# Shaping a minibinder around a strand-borne tyrosine

A few residues from the target's C terminus, a tyrosine sits on a strand where a partner can reach both its ring and its backbone. The target is an AMP-binding enzyme C-terminal domain-containing protein from Bilateria, possibly just one domain of it, and the binder is an 85-residue miniprotein. Every structure and outcome here is computed, so statements about binding describe a predicted interface that no experiment has tested.

Target sequence: MLKVDYHDAVFVVGALDETLILRGMRYHPIDIENSVMRAHKRIAECAVFTWTNLLVVVAELDGPETEALDLVALITNTVLEEHHLIVGIVVIADPGTVPINSRGEKQRMHLRDGFLADQLDPIYVAYNM

Starting binder: SIRRIIFRELKRVLKRGGVSEKRIKRALKEFEKEVPEELKELKEKKFSEDEEREMLVKLLKKMESFLKRKFGEDFVAKHFKFINQ

Co-folded model of the target and the binder:
Amino acid sequence: MLKVDYHDAVFVVGALDETLILRGMRYHPIDIENSVMRAHKRIAECAVFTWTNLLVVVAELDGPETEALDLVALITNTVLEEHHLIVGIVVIADPGTVPINSRGEKQRMHLRDGFLADQLDPIYVAYNM
Amino acid sequence: SIRRIIFRELKRVLKRGGVSEKRIKRALKEFEKEVPEELKELKEKKFSEDEEREMLVKLLKKMESFLKRKFGEDFVAKHFKFINQ
């Protein structure tokens, strides 16, 4: 398999720029992330991924940690209202938590791996399951 | 993997709540005794994503109950958020 992407499923993911699949529906992570970024000025960065059929939102808080709880509600409501998606896990983290490569591209799968490996050290985590 | 997430979450919650390192270590050992035997078998079985989600919910409920018993409801309300229905 020299063209490692000649399997249609792999090419579809790459060609769709990390398209999320939730219960068979396709979503663009950048649209969700931009909605979250617009919701509050102290959100320095945002990245989303899926895990176990859950939408996970990681937001970097550039501000006092005491604001983390208010951000959880804001993020959850924003995503529900604008995208009709229920956020299953909200992770509030320090700036610099979302890995970004030299081309400015968010590394969402590396972030997911870091979350599962307990490498993020979040400020706050909320579960809505 | 679900077991690893739950134990890391318990440790994180206790650290943020100002619990001493010695007390955290004790709490992790005590909570380990409450983890169902099914998780020890998880390494030998594959679960569907729906089954993994159900196990996560079950363990989050157990962790919430554990935290309430050991550290009180105010501690839990302040440091741990889990909404399930």

That tyrosine is the target's Tyr127. The binder's short strand pairs with the backbone there, while its first helix lies across the target's Trp51 and the stretch from Leu116 to Tyr127. Its fourth helix covers the target's Trp51 to Leu54 and Met129. Each trial makes substitutions in the incumbent, the best binder so far, and is judged against it.

## Around the target's Tyr127

Trial 1 combines E9I and R53I, and the predicted effect on binding is strongly detrimental. The binder's Glu9 hydrogen-bonds to the target's Tyr127, and its Arg53 to the backbone of the target's Thr52 and Asn53. Isoleucine's side chain can make neither bond. The variant finds no reliable pose, and either loss could be responsible.

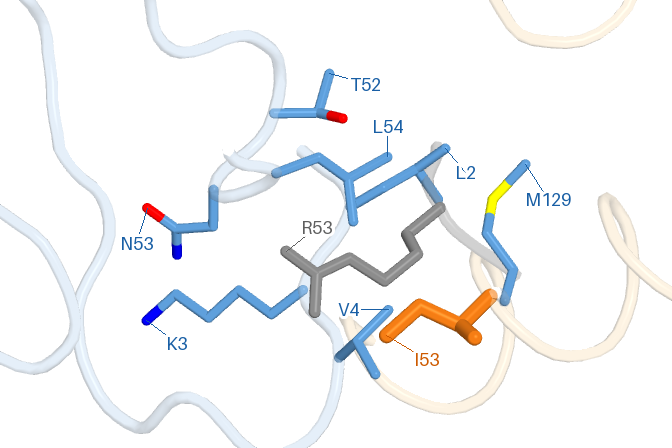
R53I near the target's Thr52, Asn53 and Leu54, with the old side chain gray, the new one orange and target residues blue. In every panel, a dashed line is a polar contact in that particular model; only those that persist from model to model count as bonds in the text.

With L60E and N84V, trial 2 is predicted to be a much weaker hit than the incumbent. The binder's Leu60 rests against the target's Tyr127, whereas Asn84 only grazes the target's Met129. No convincing complex emerges. A carboxylate in a hydrophobic contact is the natural suspect, though the substitutions are not separated.

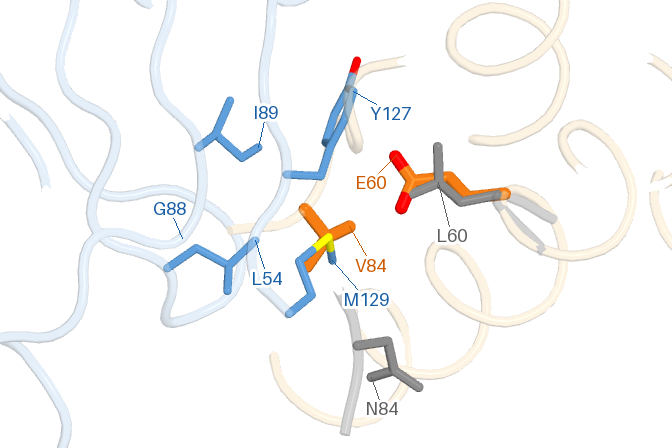
L60E and N84V, laid onto the earlier design's pose, near the target's Leu54, Tyr127 and Met129.

With I83V in trial 3, the binder is expected to hold the target about as well as before. Valine keeps the backbone hydrogen bonds to the target's Tyr127 and Met129 and adds contact with its Asn128. Both side chains are beta-branched and suit a strand, which probably explains the tolerance. The incumbent keeps Ile83.

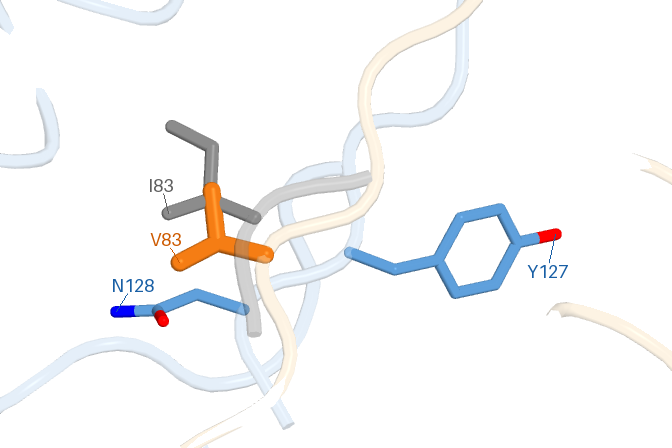
I83V beside the target's Tyr127 and Asn128.

For R12G with F82L in trial 4, the computed call is that binding is down. The binder's Arg12 lies against the target's Pro122, and Phe82 against the target's Tyr127. Glycine removes a side chain and tends to loosen a helix, while leucine gives up an aromatic ring. Either might explain why the pose becomes uncertain.

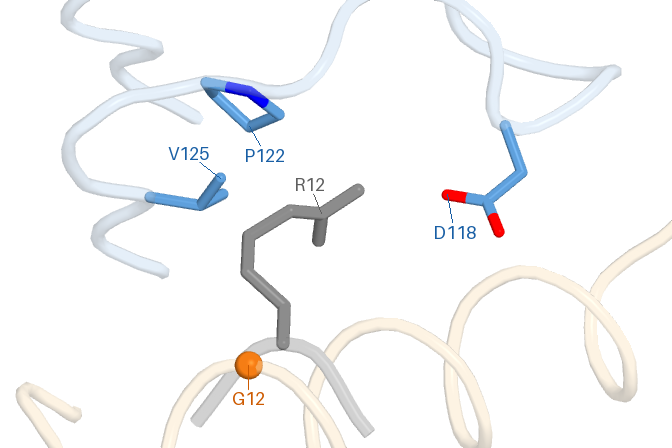
R12G near the target's Asp118, Pro122 and Val125.

In trial 5, the model suggests that E9I with K78L leaves affinity far lower than before. The binder's Lys78 only brushes the target's Tyr124, but Glu9 again loses its means of bonding to the target's Tyr127. There is no dependable pose, and suspicion falls on the substitution shared with trial 1.

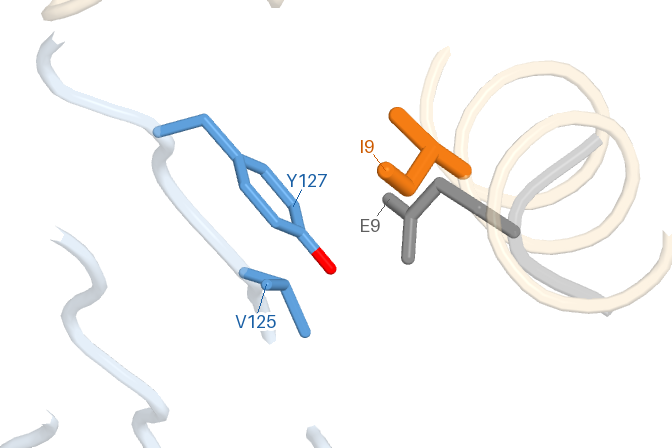
E9I beside the target's Val125 and Tyr127.

With E9R alone in trial 6, the modelled binder appears to underperform the incumbent badly. No credible pose survives, and this time position 9 is isolated. Arginine is polar, but it is longer, oppositely charged and a hydrogen-bond donor. I infer that the target's Tyr127 favors a glutamate-sized acceptor for its hydroxyl.

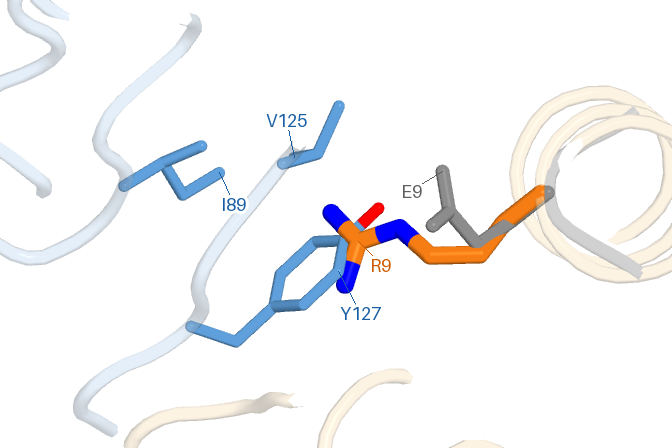
E9R, laid onto the earlier design's pose, near the target's Ile89, Val125 and Tyr127.

## The target's strand and the loop at Thr52

The predicted effect of R16M and F80L in trial 7 is unfavorable. The binder's Arg16 bonds to the backbone of the target's Ile123 and leans on its Tyr124, while Phe80 contacts the target's Tyr127. The pair removes a hydrogen-bond donor and an aromatic ring together, and the unresolved pose cannot tell us which matters.

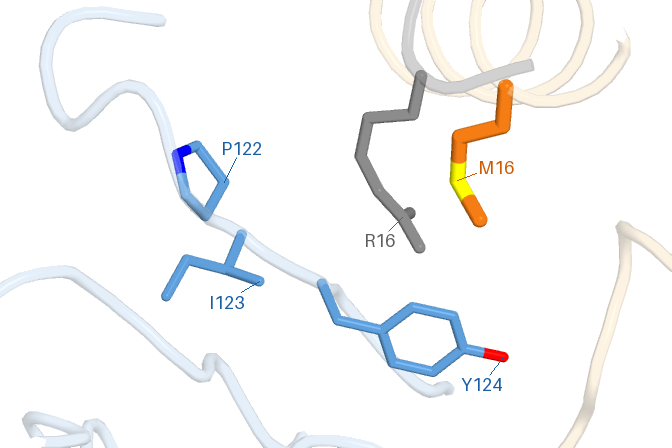
R16M beside the target's Pro122, Ile123 and Tyr124.

The binder with V57I, in trial 8, is a comparable predicted hit to the incumbent. Valine and isoleucine both sit against the target's Met129, so the extra carbon seems to fit without adding anything useful. Val57 stays.

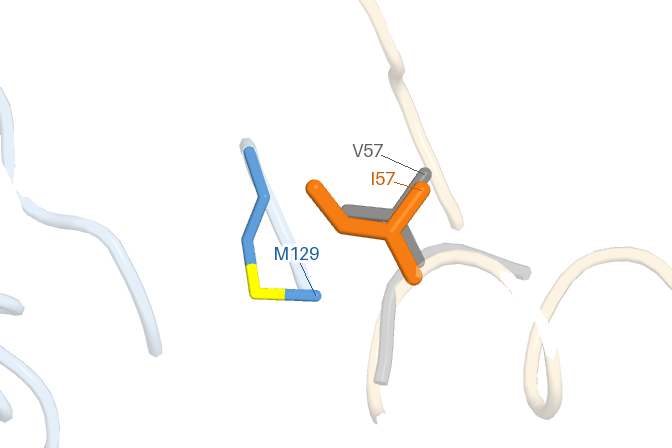
V57I next to the target's Met129.

Given E9S and E49L in trial 9, the modelled binder may well hold the target less avidly. Serine is probably too short to replace the binder's Glu9 at the target's Tyr127. Leucine also puts a hydrocarbon where Glu49 meets the target's polar Thr52 and Asn53. No firm pose is available to apportion the loss.

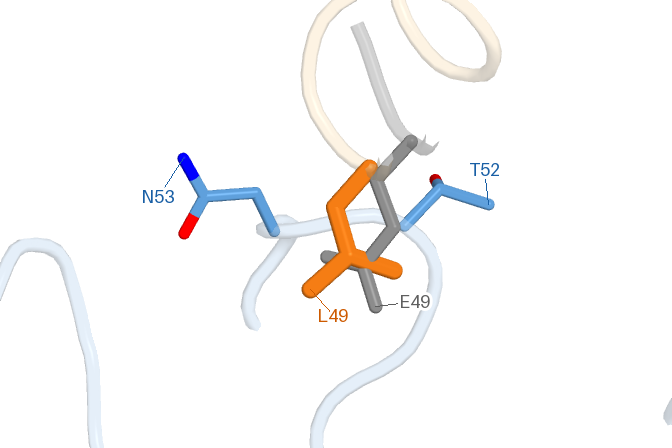
E49L near the target's Thr52 and Asn53.

The computed call for K11R with K81S, in trial 10, is that binding is up. Neither residue at binder position 11 makes lasting contact with the target. Ser81, like the lysine before it, touches the target's Tyr124 and Ala126 and pairs with the backbone of its Tyr127. These contacts do not explain the gain. Both substitutions pass into the new incumbent.

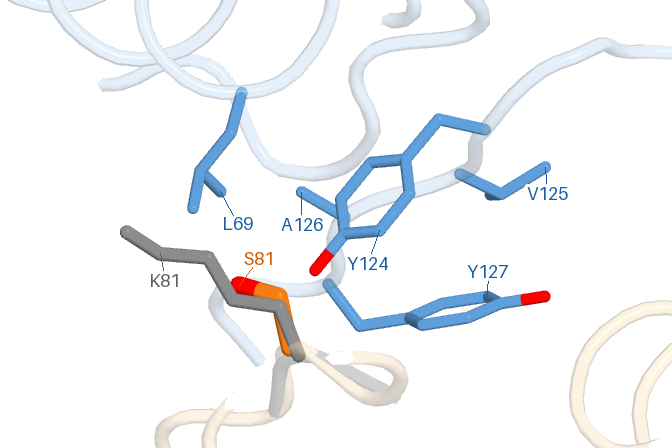
K81S along the target's Tyr124, Val125, Ala126 and Tyr127.

The model suggests that R16H, in trial 11, leaves affinity higher than before. In the incumbent's structure, the binder's Arg16 now only skims the target's Ile123 and Tyr124. Histidine settles against that tyrosine, and a compact ring plausibly makes a steadier partner than a flexible arginine. The gain comes although the binder's Phe80 loses contact with the target's Tyr127. His16 is carried forward.

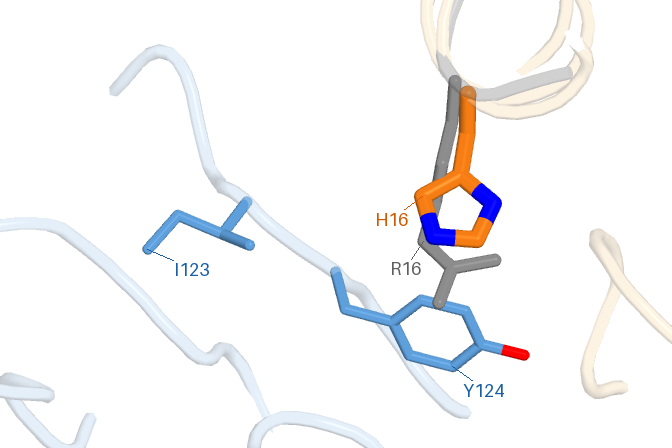
R16H beside the target's Ile123 and Tyr124.

With H79T in place for trial 12, the binder appears in the prediction to fall far short of the incumbent. Its His79 has only a glancing contact with the target's Tyr124, threonine has no persistent one, and the binder docks differently. So small a contact hardly explains the loss. Perhaps histidine helps shape the approach to the binder's strand.

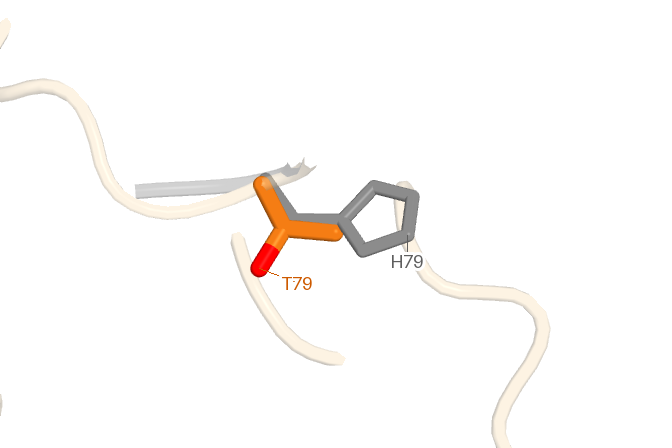
H79T, with the old binder laid onto the new pose and no target residue close enough to be drawn.

The computed effect of F82V in trial 13 is severely detrimental. The binder's Phe82 by now makes only marginal contact with the target's Tyr127 and Met129, yet valine leaves no trustworthy pose. The ring may support the binder's own fold, which would also fit the decline with leucine in trial 4.

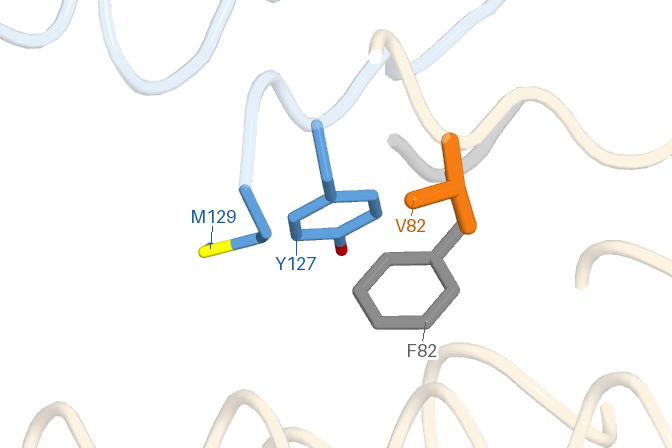
F82V near the target's Tyr127 and Met129.

## The flanks at the target's Asp118 and Trp51

Carrying R4Q and R8F, the trial 14 binder is a far weaker predicted hit. Position 4 stays at the fringe of the target's Ala117 and Asp118. The incumbent's Arg8 forms a salt bridge with that aspartate, whereas phenylalanine spreads over the target's Asp118, Asp121 and Pro122. An acidic patch probably suits an aromatic ring poorly, though both substitutions remove positive charge.

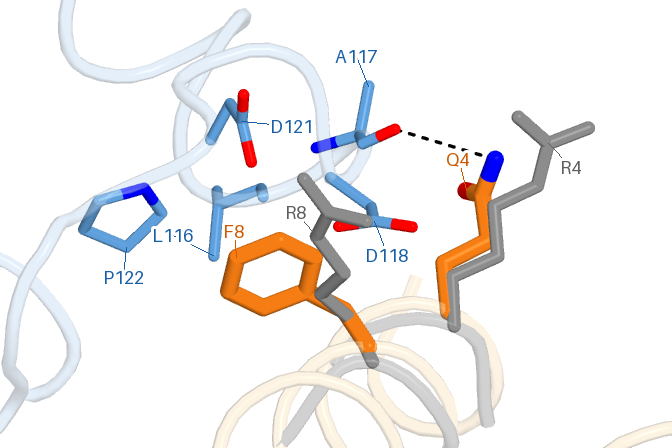
R8F and R4Q near the target's Ala117, Asp118, Asp121 and Pro122.

With E49L and R53L in trial 15, the modelled binder may well bind much less avidly. Leu49 loses the incumbent's salt bridge to the target's Arg112. Leu53 still touches the target's Leu54 but cannot bond to the backbone of its Thr52. Elsewhere, the binder's Gln85 gains a hydrogen bond to the target's Asn128 as Ile83 loses touch with it. The lost polar partners seem the likeliest cause.

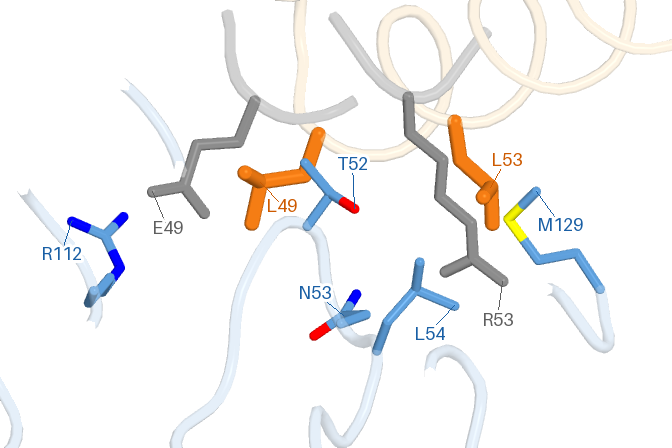
R53L and E49L near the target's Thr52, Asn53, Leu54 and Arg112.

For R8K with S81G in trial 16, predicted binding is sharply down. Lys8 keeps the salt bridge to the target's Asp118 and adds a bond to the backbone of its Leu120. The binder's Arg12 and Gln85 gain hydrogen bonds too. Gly81 retains the strand pairing but loses contact with the target's Tyr124 and Ala126. That loss, with glycine's flexibility, may outweigh the new bonds, although the lysine cannot be cleared.

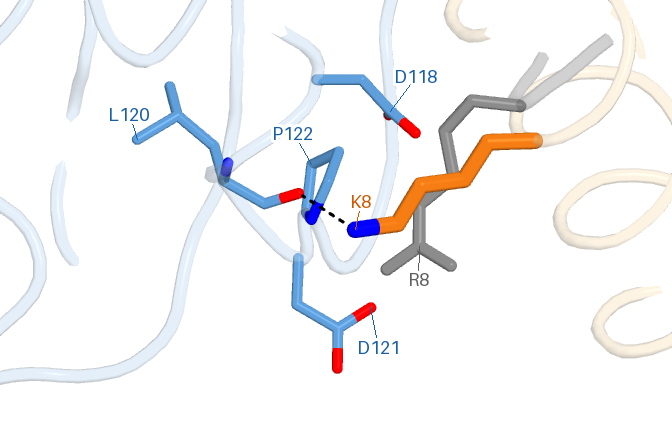
R8K among the target's Asp118, Leu120, Asp121 and Pro122.

The model suggests that L56W with F80N, in trial 17, leaves affinity much lower. The binder's Leu56 fits against the target's Trp51 and Met129, where tryptophan may be too bulky. Phe80 scarcely reaches the target's Tyr124, but asparagine could disturb the binder's internal packing. The pose is too uncertain to choose between these readings.

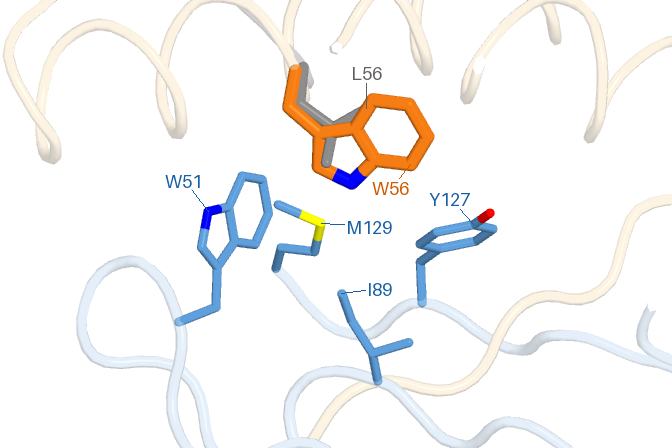
L56W, laid onto the earlier design's pose, near the target's Trp51, Tyr127 and Met129.

With E49K and R53Y in trial 18, the computed binder appears to trail the incumbent by a wide margin. Lysine reverses the charge that pairs with the target's Arg112, and tyrosine is unlikely to reproduce arginine's bond to the target's Thr52 backbone. No well-defined complex forms, and again the two effects are entangled.

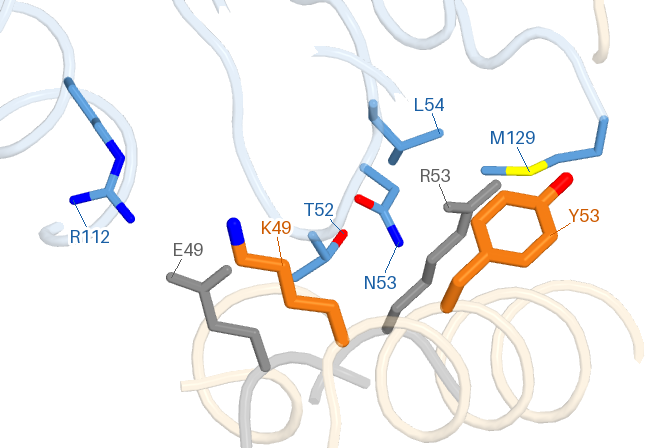
R53Y and E49K near the target's Thr52, Asn53, Leu54 and Arg112.

The predicted effect of I5V with N84P, in trial 19, is strongly favorable. The incumbent's Ile5 contacts the target's Leu116, while the smaller valine nestles among its Trp51, Phe115 and Leu116. Pro84, like asparagine, hardly meets the target's Met129.

The binder's Arg12 gains a bond to the target's Ile123 backbone, Gln85 a bond to the target's Asn128, and Glu52 a contact with the target's Thr52. Meanwhile the binder's Arg8 gives up its salt bridge, and Arg53 and Ile83 shed some packing. Valine may let the helix seat more snugly, and proline may stiffen the tail, but neither is tested alone. Both are kept.

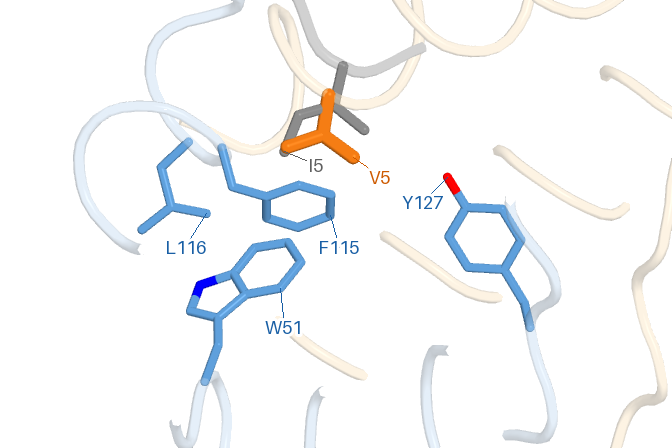
I5V among the target's Trp51, Phe115, Leu116 and Tyr127.

## What the target asks of a binder

The best design overall comes from trial 19 and carries I5V, K11R, R16H, K81S and N84P. Its interface is modelled with confidence, and it is predicted to bind far better than the starting binder.

Final binder: SIRRVIFRELRRVLKHGGVSEKRIKRALKEFEKEVPEELKELKEKKFSEDEEREMLVKLLKKMESFLKRKFGEDFVAKHFSFIPQ

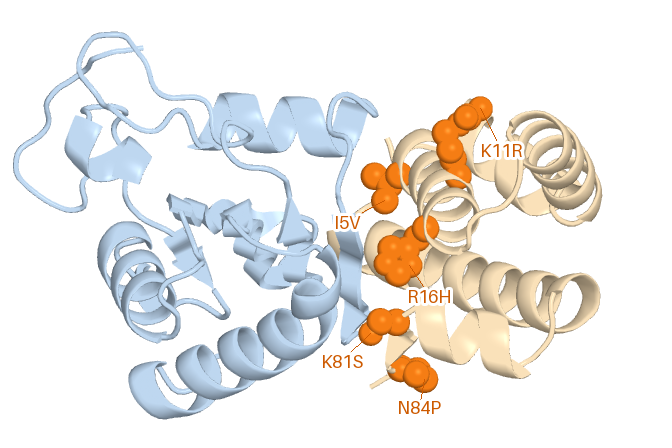
The whole final complex, with the target pale blue, the binder pale orange and side chains that differ from the start as orange spheres.

The predictions favor a binder that pairs the backbone of positions 81 and 83 with the target's Tyr127 and Met129, and surrounds that tyrosine with Glu9 and Leu60. Serine suits binder position 81, and isoleucine or valine suits 83. Modest aliphatic side chains at binder positions 2, 5, 56 and 57 cover the target's Trp51, Phe115, Leu116 and Met129, while His16 supplies a ring for the target's Tyr124.

At the edges, the predictions favor polar side chains: the binder's Arg8 near the target's Asp118, Arg12 reaching the target's Ile123 backbone, and Glu49 and Arg53 at the target's Thr52 loop. They argue against replacing Glu9 or making those edges hydrophobic. On evidence from paired substitutions only, they also disfavor a charge at binder position 60, bulk at 56 and glycine at 12 or 81. The binder's His79 and Phe82 are best retained, however little they touch the target.